Interviewer: The target is a nucleotidyltransferase domain-containing protein from Streptococcus.

Target sequence: MVYAIEEIKDKIQPIAEKYKLPIVYLFGSYARNEADDESDIDIAVSVQDLDITGFELLDLEAEIKSSFSVPVDFLVVEDIELGKSPIAIQVKKNFEKEKVKLYETGSVRKRLLLS

Starting minibinder: MRKYLKVEYDKETGEVTYEYVELSDEYIERLIEYHDNYHNKRRGLTLERFKDGGLLYRIIRNGKVVKFKAIFPVESENEKPKIDYARYLKVPLQ

Designer: All structures and binding effects discussed here are computed, and none are measured.

Interviewer: The first variant combines L31->M and I59->M. Binder L31 rests against target G54, F55 and L58, and binder I59 against target D51 and T53. How does it fare?

Designer: It underperforms the starting design, our reference, in silico. M31 keeps the same partners, but M59 loses target T53, and binder R61 loses a backbone hydrogen bond. Flexible methionines may fit less snugly than branched side chains, though either mutation could be responsible.

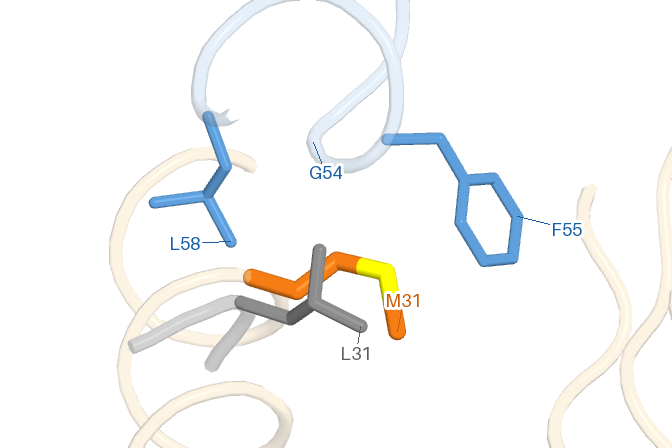
L31->M beside target G54, F55 and L58, with the old side chain gray, the new one orange and target residues blue. Each close-up shows one of several predicted models, with close polar atoms joined by dashes; the discussion ignores those that don't recur across predictions.

Interviewer: What about L45->H with R61->L? Binder L45 touches target T53, while R61 hydrogen-bonds to the target's L50 backbone and forms a salt bridge with its D51.

Designer: The pair is expected to reduce affinity. H45 only grazes target I52, and L61 has no lasting partner. Leucine cannot replace arginine's polar bonds, which plausibly explains part of the loss.

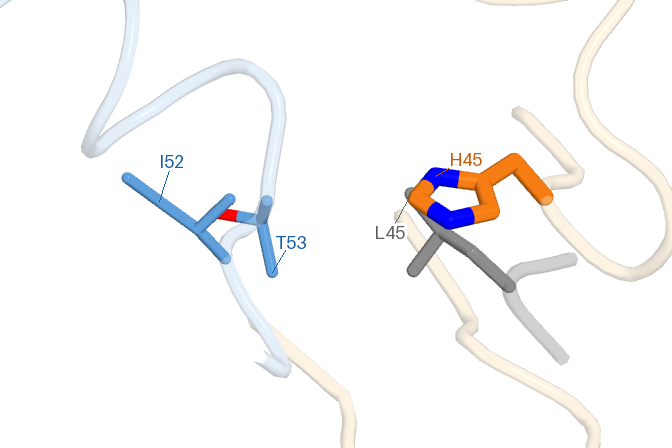
L45->H with target I52 and T53.

Interviewer: Binder Y57, on a strand, lies against target T53, G54 and F55. What does Y57->F do?

Designer: Predicted binding is about unchanged, so the reference stays. The ring still meets target T53 and F55, though not G54. The hydroxyl appears dispensable.

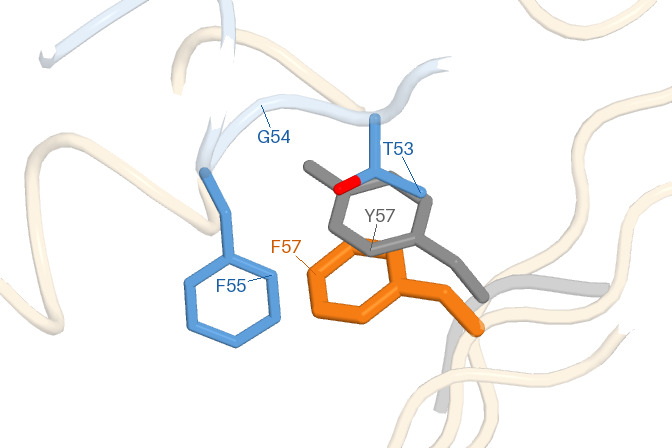
Y57->F with target T53, G54 and F55.

Interviewer: Take R43->A with R61->M. Binder R43 reaches from a loop to target V47, and R61 holds target L50 and D51.

Designer: This variant is less likely to bind, by the model. Neither replacement keeps a steady hold on the target. Binder K67 picks up a salt bridge to target D51, apparently too little to make up for both arginines.

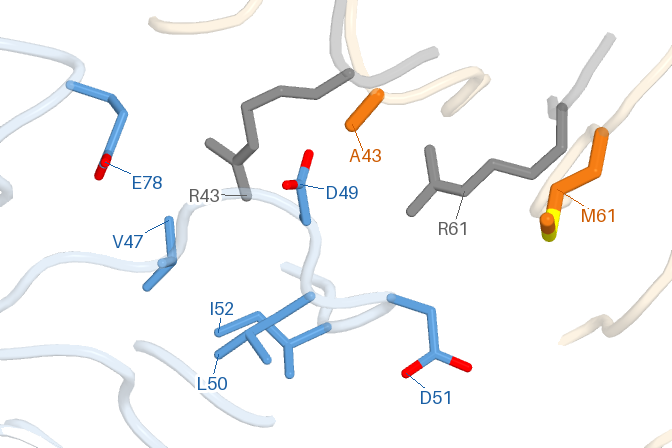
R43->A and R61->M with target V47, D49, L50, D51, I52 and E78.

Interviewer: And L31->T alone, at the binder helix position facing target G54, F55 and L58?

Designer: That is expected to hurt. Threonine reaches only G54. Being shorter and more polar, it probably leaves the hydrophobic F55 and L58 poorly covered.

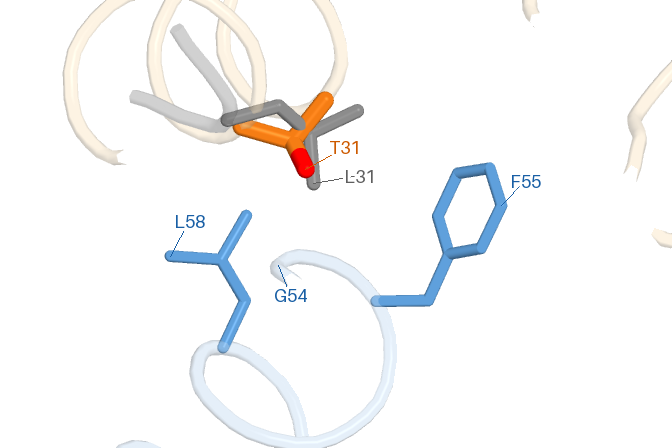
L31->T with target G54, F55 and L58.

Interviewer: Suppose L31->R comes with Y34->N. Besides the leucine's contacts, that involves binder Y34, which leans on target L57.

Designer: The variant underperforms by a wide margin in silico. The model cannot place it reliably, so there are no contacts to read. Putting a charge and a polar amide against a hydrophobic patch is a likely cause, but their shares cannot be separated.

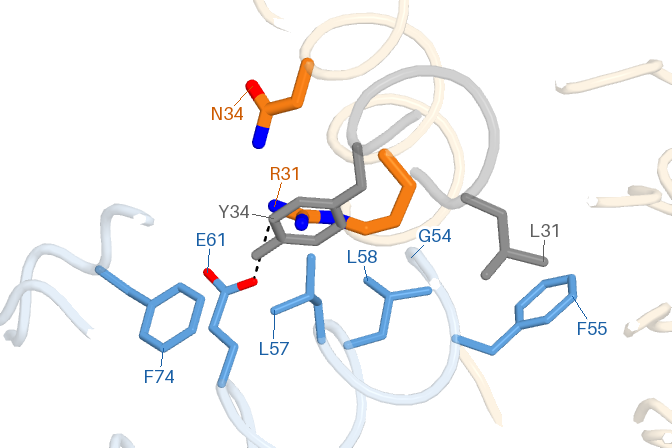
L31->R and Y34->N with target G54, F55, L57, L58, E61 and F74.

Interviewer: What happens with only R61->Q, at the arginine bonded to target L50 and D51?

Designer: Affinity is expected to fall. Glutamine can donate hydrogen bonds, yet it finds no stable partner here. Like leucine and methionine, it lacks arginine's charge and reach, which suggests that these matter beside the acidic target loop.

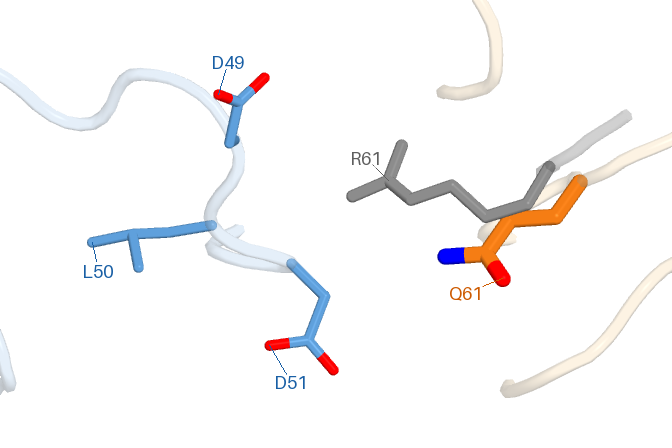
R61->Q with target D49, L50 and D51.

Interviewer: How about Y57->E, replacing the ring that covers target T53, G54 and F55 with an acid?

Designer: It performs about level with the reference in silico and is not kept. Glutamate touches the same residues and hydrogen-bonds to the backbone of G54 and F55. These begin a target helix, where free backbone NH groups welcome a negative charge, so the new bonds may offset losing the ring.

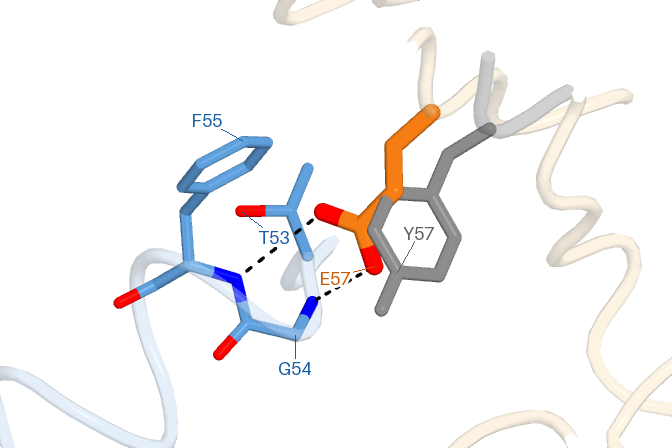
Y57->E with target T53, G54 and F55.

Interviewer: Next come Y27->L and N37->G in the binder helix. Y27 touches target L58, and N37 has no regular partner.

Designer: By the model, the binder becomes less likely to bind. Its placement is uncertain, so contacts offer no explanation. Leucine might cover target L58 less well, or glycine might loosen the helix.

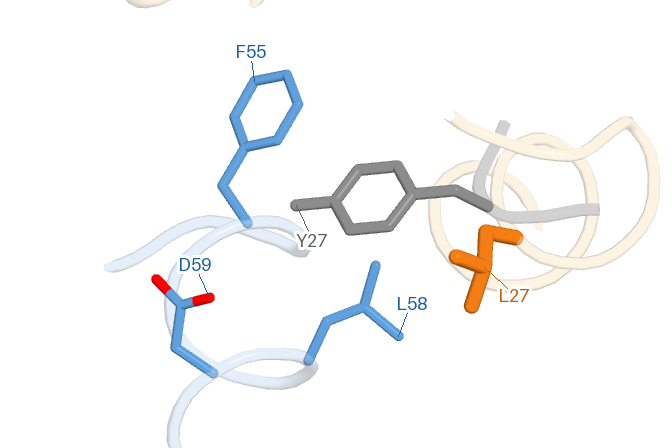
Y27->L with target F55, L58 and D59.

Interviewer: What does Y57->R do at the tyrosine over target T53, G54 and F55?

Designer: It is expected to reduce affinity sharply, and no dependable bound arrangement emerges. Since phenylalanine and glutamate are both tolerated, the positive charge is the suspect. It would sit badly against the partial positive charge at the start of the target helix.

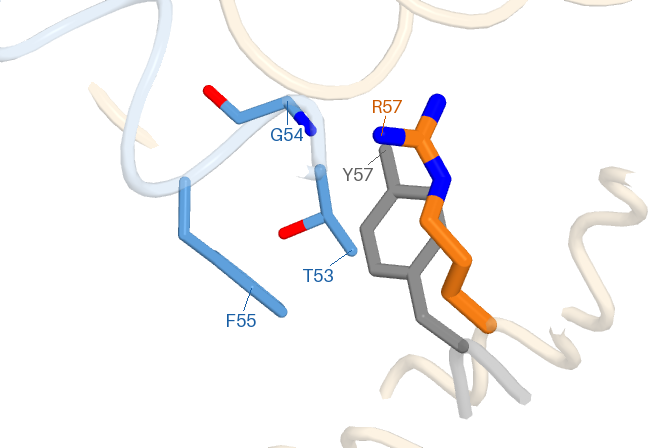
Y57->R with target T53, G54 and F55.

Interviewer: Binder L45 sits on a strand against target T53. What about L45->F?

Designer: The mutation is expected to hurt. The ring meets target I52 instead, and binder R61 loses its bond to the target's L50 backbone. Histidine also drifts toward I52, so rings may fit this spot less well than leucine.

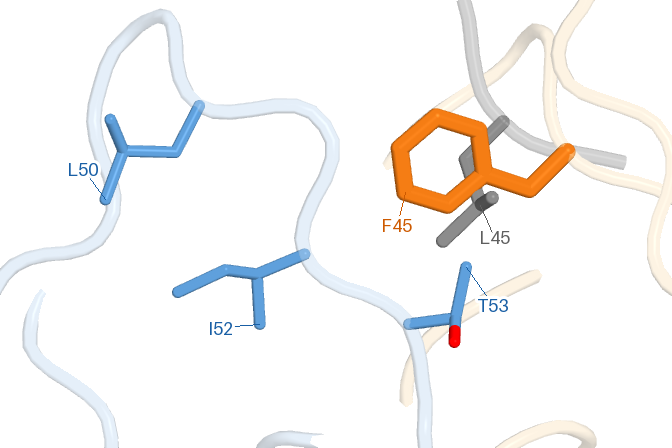
L45->F with target L50, I52 and T53.

Interviewer: Consider Y57->L with K69->Y. Y57 covers target T53, G54 and F55. Binder K69 lies along target T53, F55 and E56, bonds to the D51 backbone and forms a salt bridge with E56.

Designer: Together they underperform in silico. The binder shifts, and L57 retains only target F55. Y69 still touches target T53 and F55, but offers E56 a hydrogen bond in place of the salt bridge. Reduced coverage and the lost charge could both contribute.

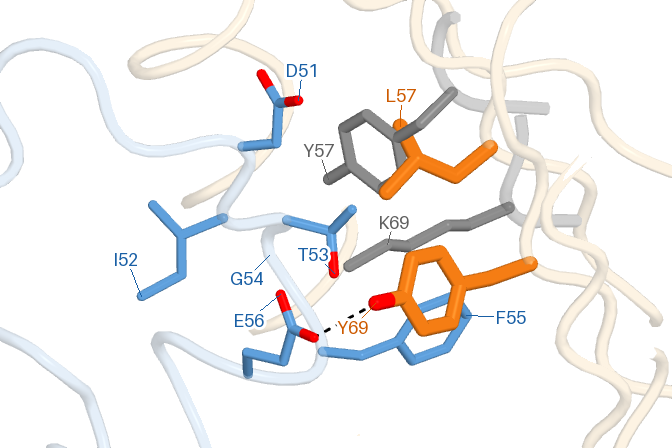
K69->Y and Y57->L with target D51, I52, T53, G54, F55 and E56.

Interviewer: Binder E8 sits near target E56, which carries the same charge. How does E8->Y fare?

Designer: It is less likely to bind, by the model. Tyrosine removes the repulsion and hydrogen-bonds to target E56, so its own contacts do not explain the result. Binder K6 does lose target F55, perhaps because the ring disturbs its neighbors.

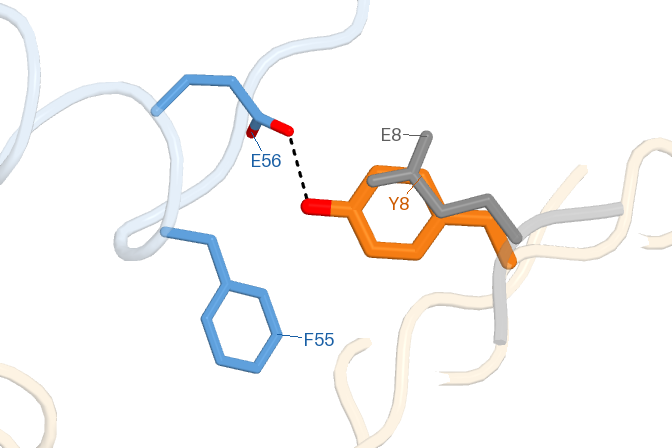
E8->Y with target F55 and E56.

Interviewer: What about Y34->A with N37->K? Binder Y34 rests on target L57, while N37 makes no consistent contact.

Designer: This pair is expected to enhance affinity, and it becomes the reference. A34 brushes target L58, and K37 just reaches target D79. Binder Y38 now meets target L57, and binder H39 meets D79. Removing bulk may let the helix settle, and lysine suits an acidic neighbor, but neither mutation is isolated.

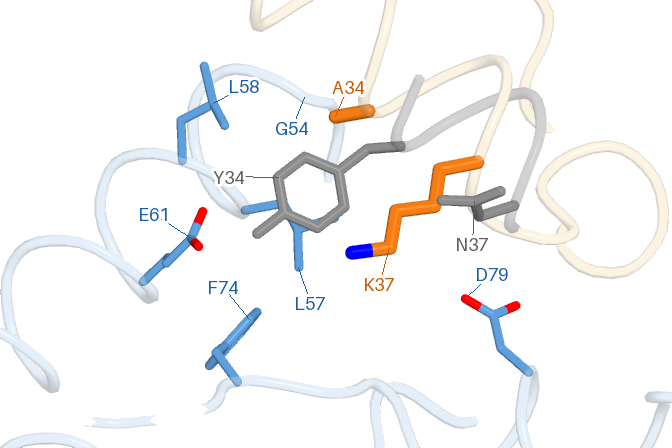
Y34->A and N37->K with target G54, L57, L58, E61, F74 and D79.

Interviewer: In that reference, binder K69 touches target T53 and F55 and pairs with E56. What does K69->A do?

Designer: It is expected to hurt. Alanine still touches T53 and F55 but cannot form the salt bridge. Tyrosine gives up that bridge too, which points to the charge as the useful feature.

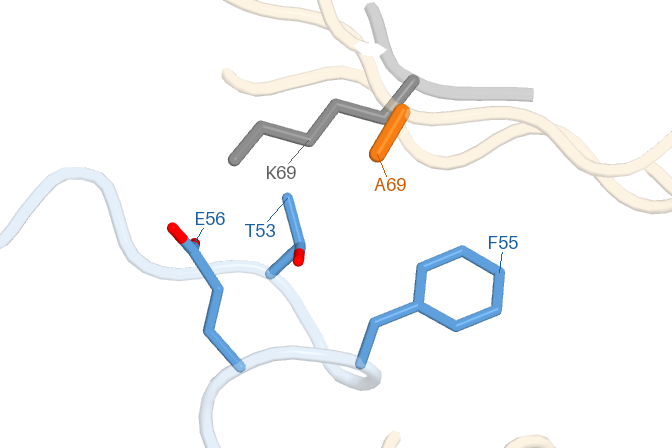
K69->A with target T53, F55 and E56.

Interviewer: Now Y38->M with K41->G, toward the end of the binder helix. Y38 contacts target L57, V76 and D79, and K41 has no steady partner.

Designer: The variant outperforms the reference in silico and replaces it. The binder shifts, with M38 lying against target I52, T53 and L57 and G41 skimming target Q48, E78 and L82. Binder A34 gains target G54 and L57, and binder N40 gains L82. A flexible hydrophobic chain and a residue with no side chain may together allow a closer fit.

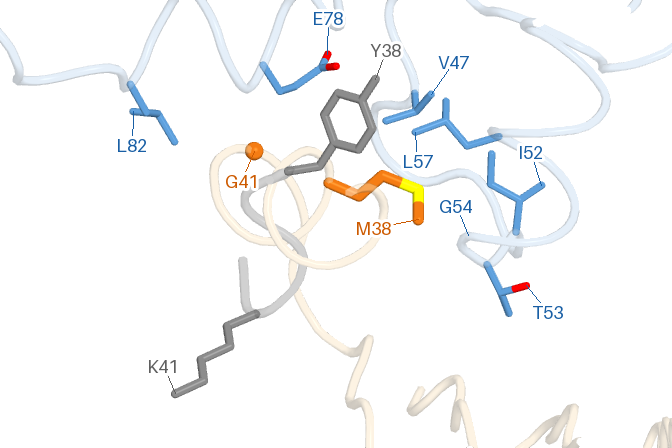
Y38->M and K41->G with target V47, I52, T53, G54, L57, E78 and L82.

Interviewer: Binder K37 now lies against target D79. What about K37->H?

Designer: Expect reduced affinity. Histidine keeps that contact and adds a hydrogen bond, but binder A34 and N40 lose the contacts they just gained. Mostly neutral and less flexible than lysine, it may hold the helix in a poorer position.

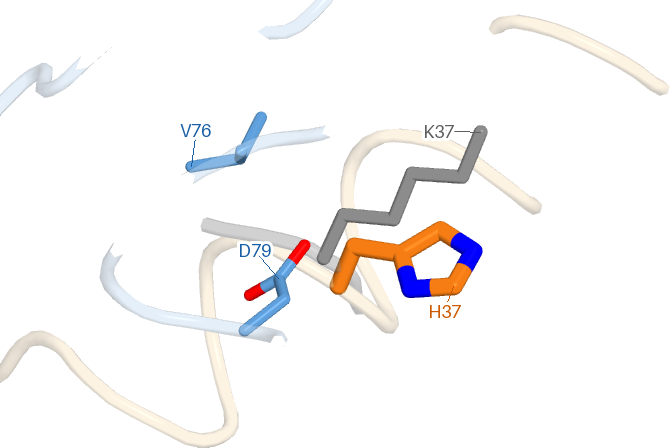
K37->H with target V76 and D79.

Interviewer: Binder R42, in the loop after the helix, touches target L50 and hydrogen-bonds to the backbone of L50 and I52. How does R42->S fare?

Designer: It is more likely to bind, by the model, and becomes the reference. Serine only brushes target V47 and D49, but its neighbors gain. Binder M38 reaches target V47, N40 bonds to the target's E78 backbone, and the G41 backbone bonds to target Q48. The smaller side chain probably lets this whole stretch nestle in.

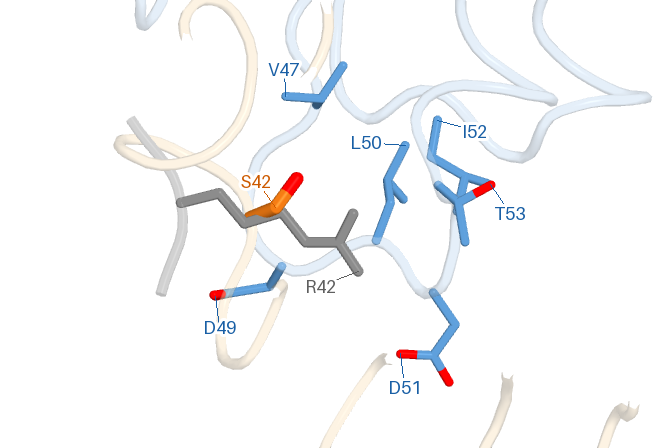
R42->S with target V47, D49, L50, D51, I52 and T53.

Interviewer: Which design is best overall?

Designer: That last one, carrying Y34->A, N37->K, Y38->M, K41->G and R42->S. It far outperforms the starting design in silico, and the model is confident of its interface.

Final sequence: MRKYLKVEYDKETGEVTYEYVELSDEYIERLIEAHDKMHNGSRGLTLERFKDGGLLYRIIRNGKVVKFKAIFPVESENEKPKIDYARYLKVPLQ

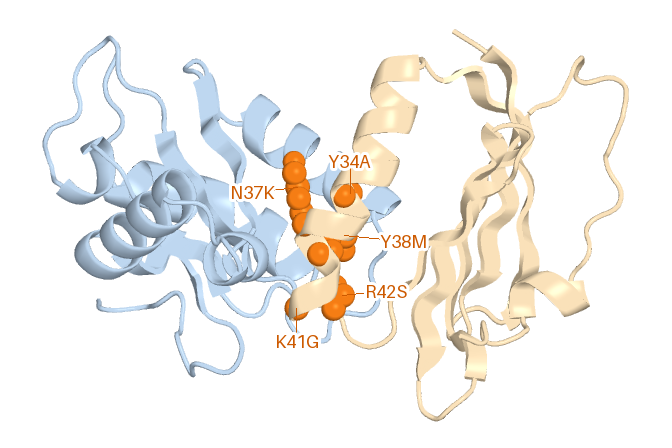
The final complex, with the target pale blue, the binder pale orange and side chains that differ from the start as orange spheres.

Interviewer: So what does this target want from a binder?

Designer: The predictions favor hydrophobic cover for the target's G54, F55, L57 and L58 patch and the adjoining I52 and T53. Binder L31 is central, supported by Y27, M38, L45, I59 and I71. Binder position 57 accepts an aromatic ring or a glutamate that bonds to the start of the target helix.

Around that patch, they favor long, positive binder side chains facing target acids: R61 at D51, K69 at E56 and K37 near D79. In the final model, binder R30 and R43 also pair with target E61 and D49. Small residues are favored at binder positions 34, 41 and 42, although only serine 42 is assessed alone.

The predictions argue against arginine at binder position 57, short or polar residues at 31, rings at 45 and removing the charge at 61 or 69. A new hydrogen bond, as with Y8 or H37, is no guarantee of a predicted gain, because the fit of the neighboring residues appears to count as well.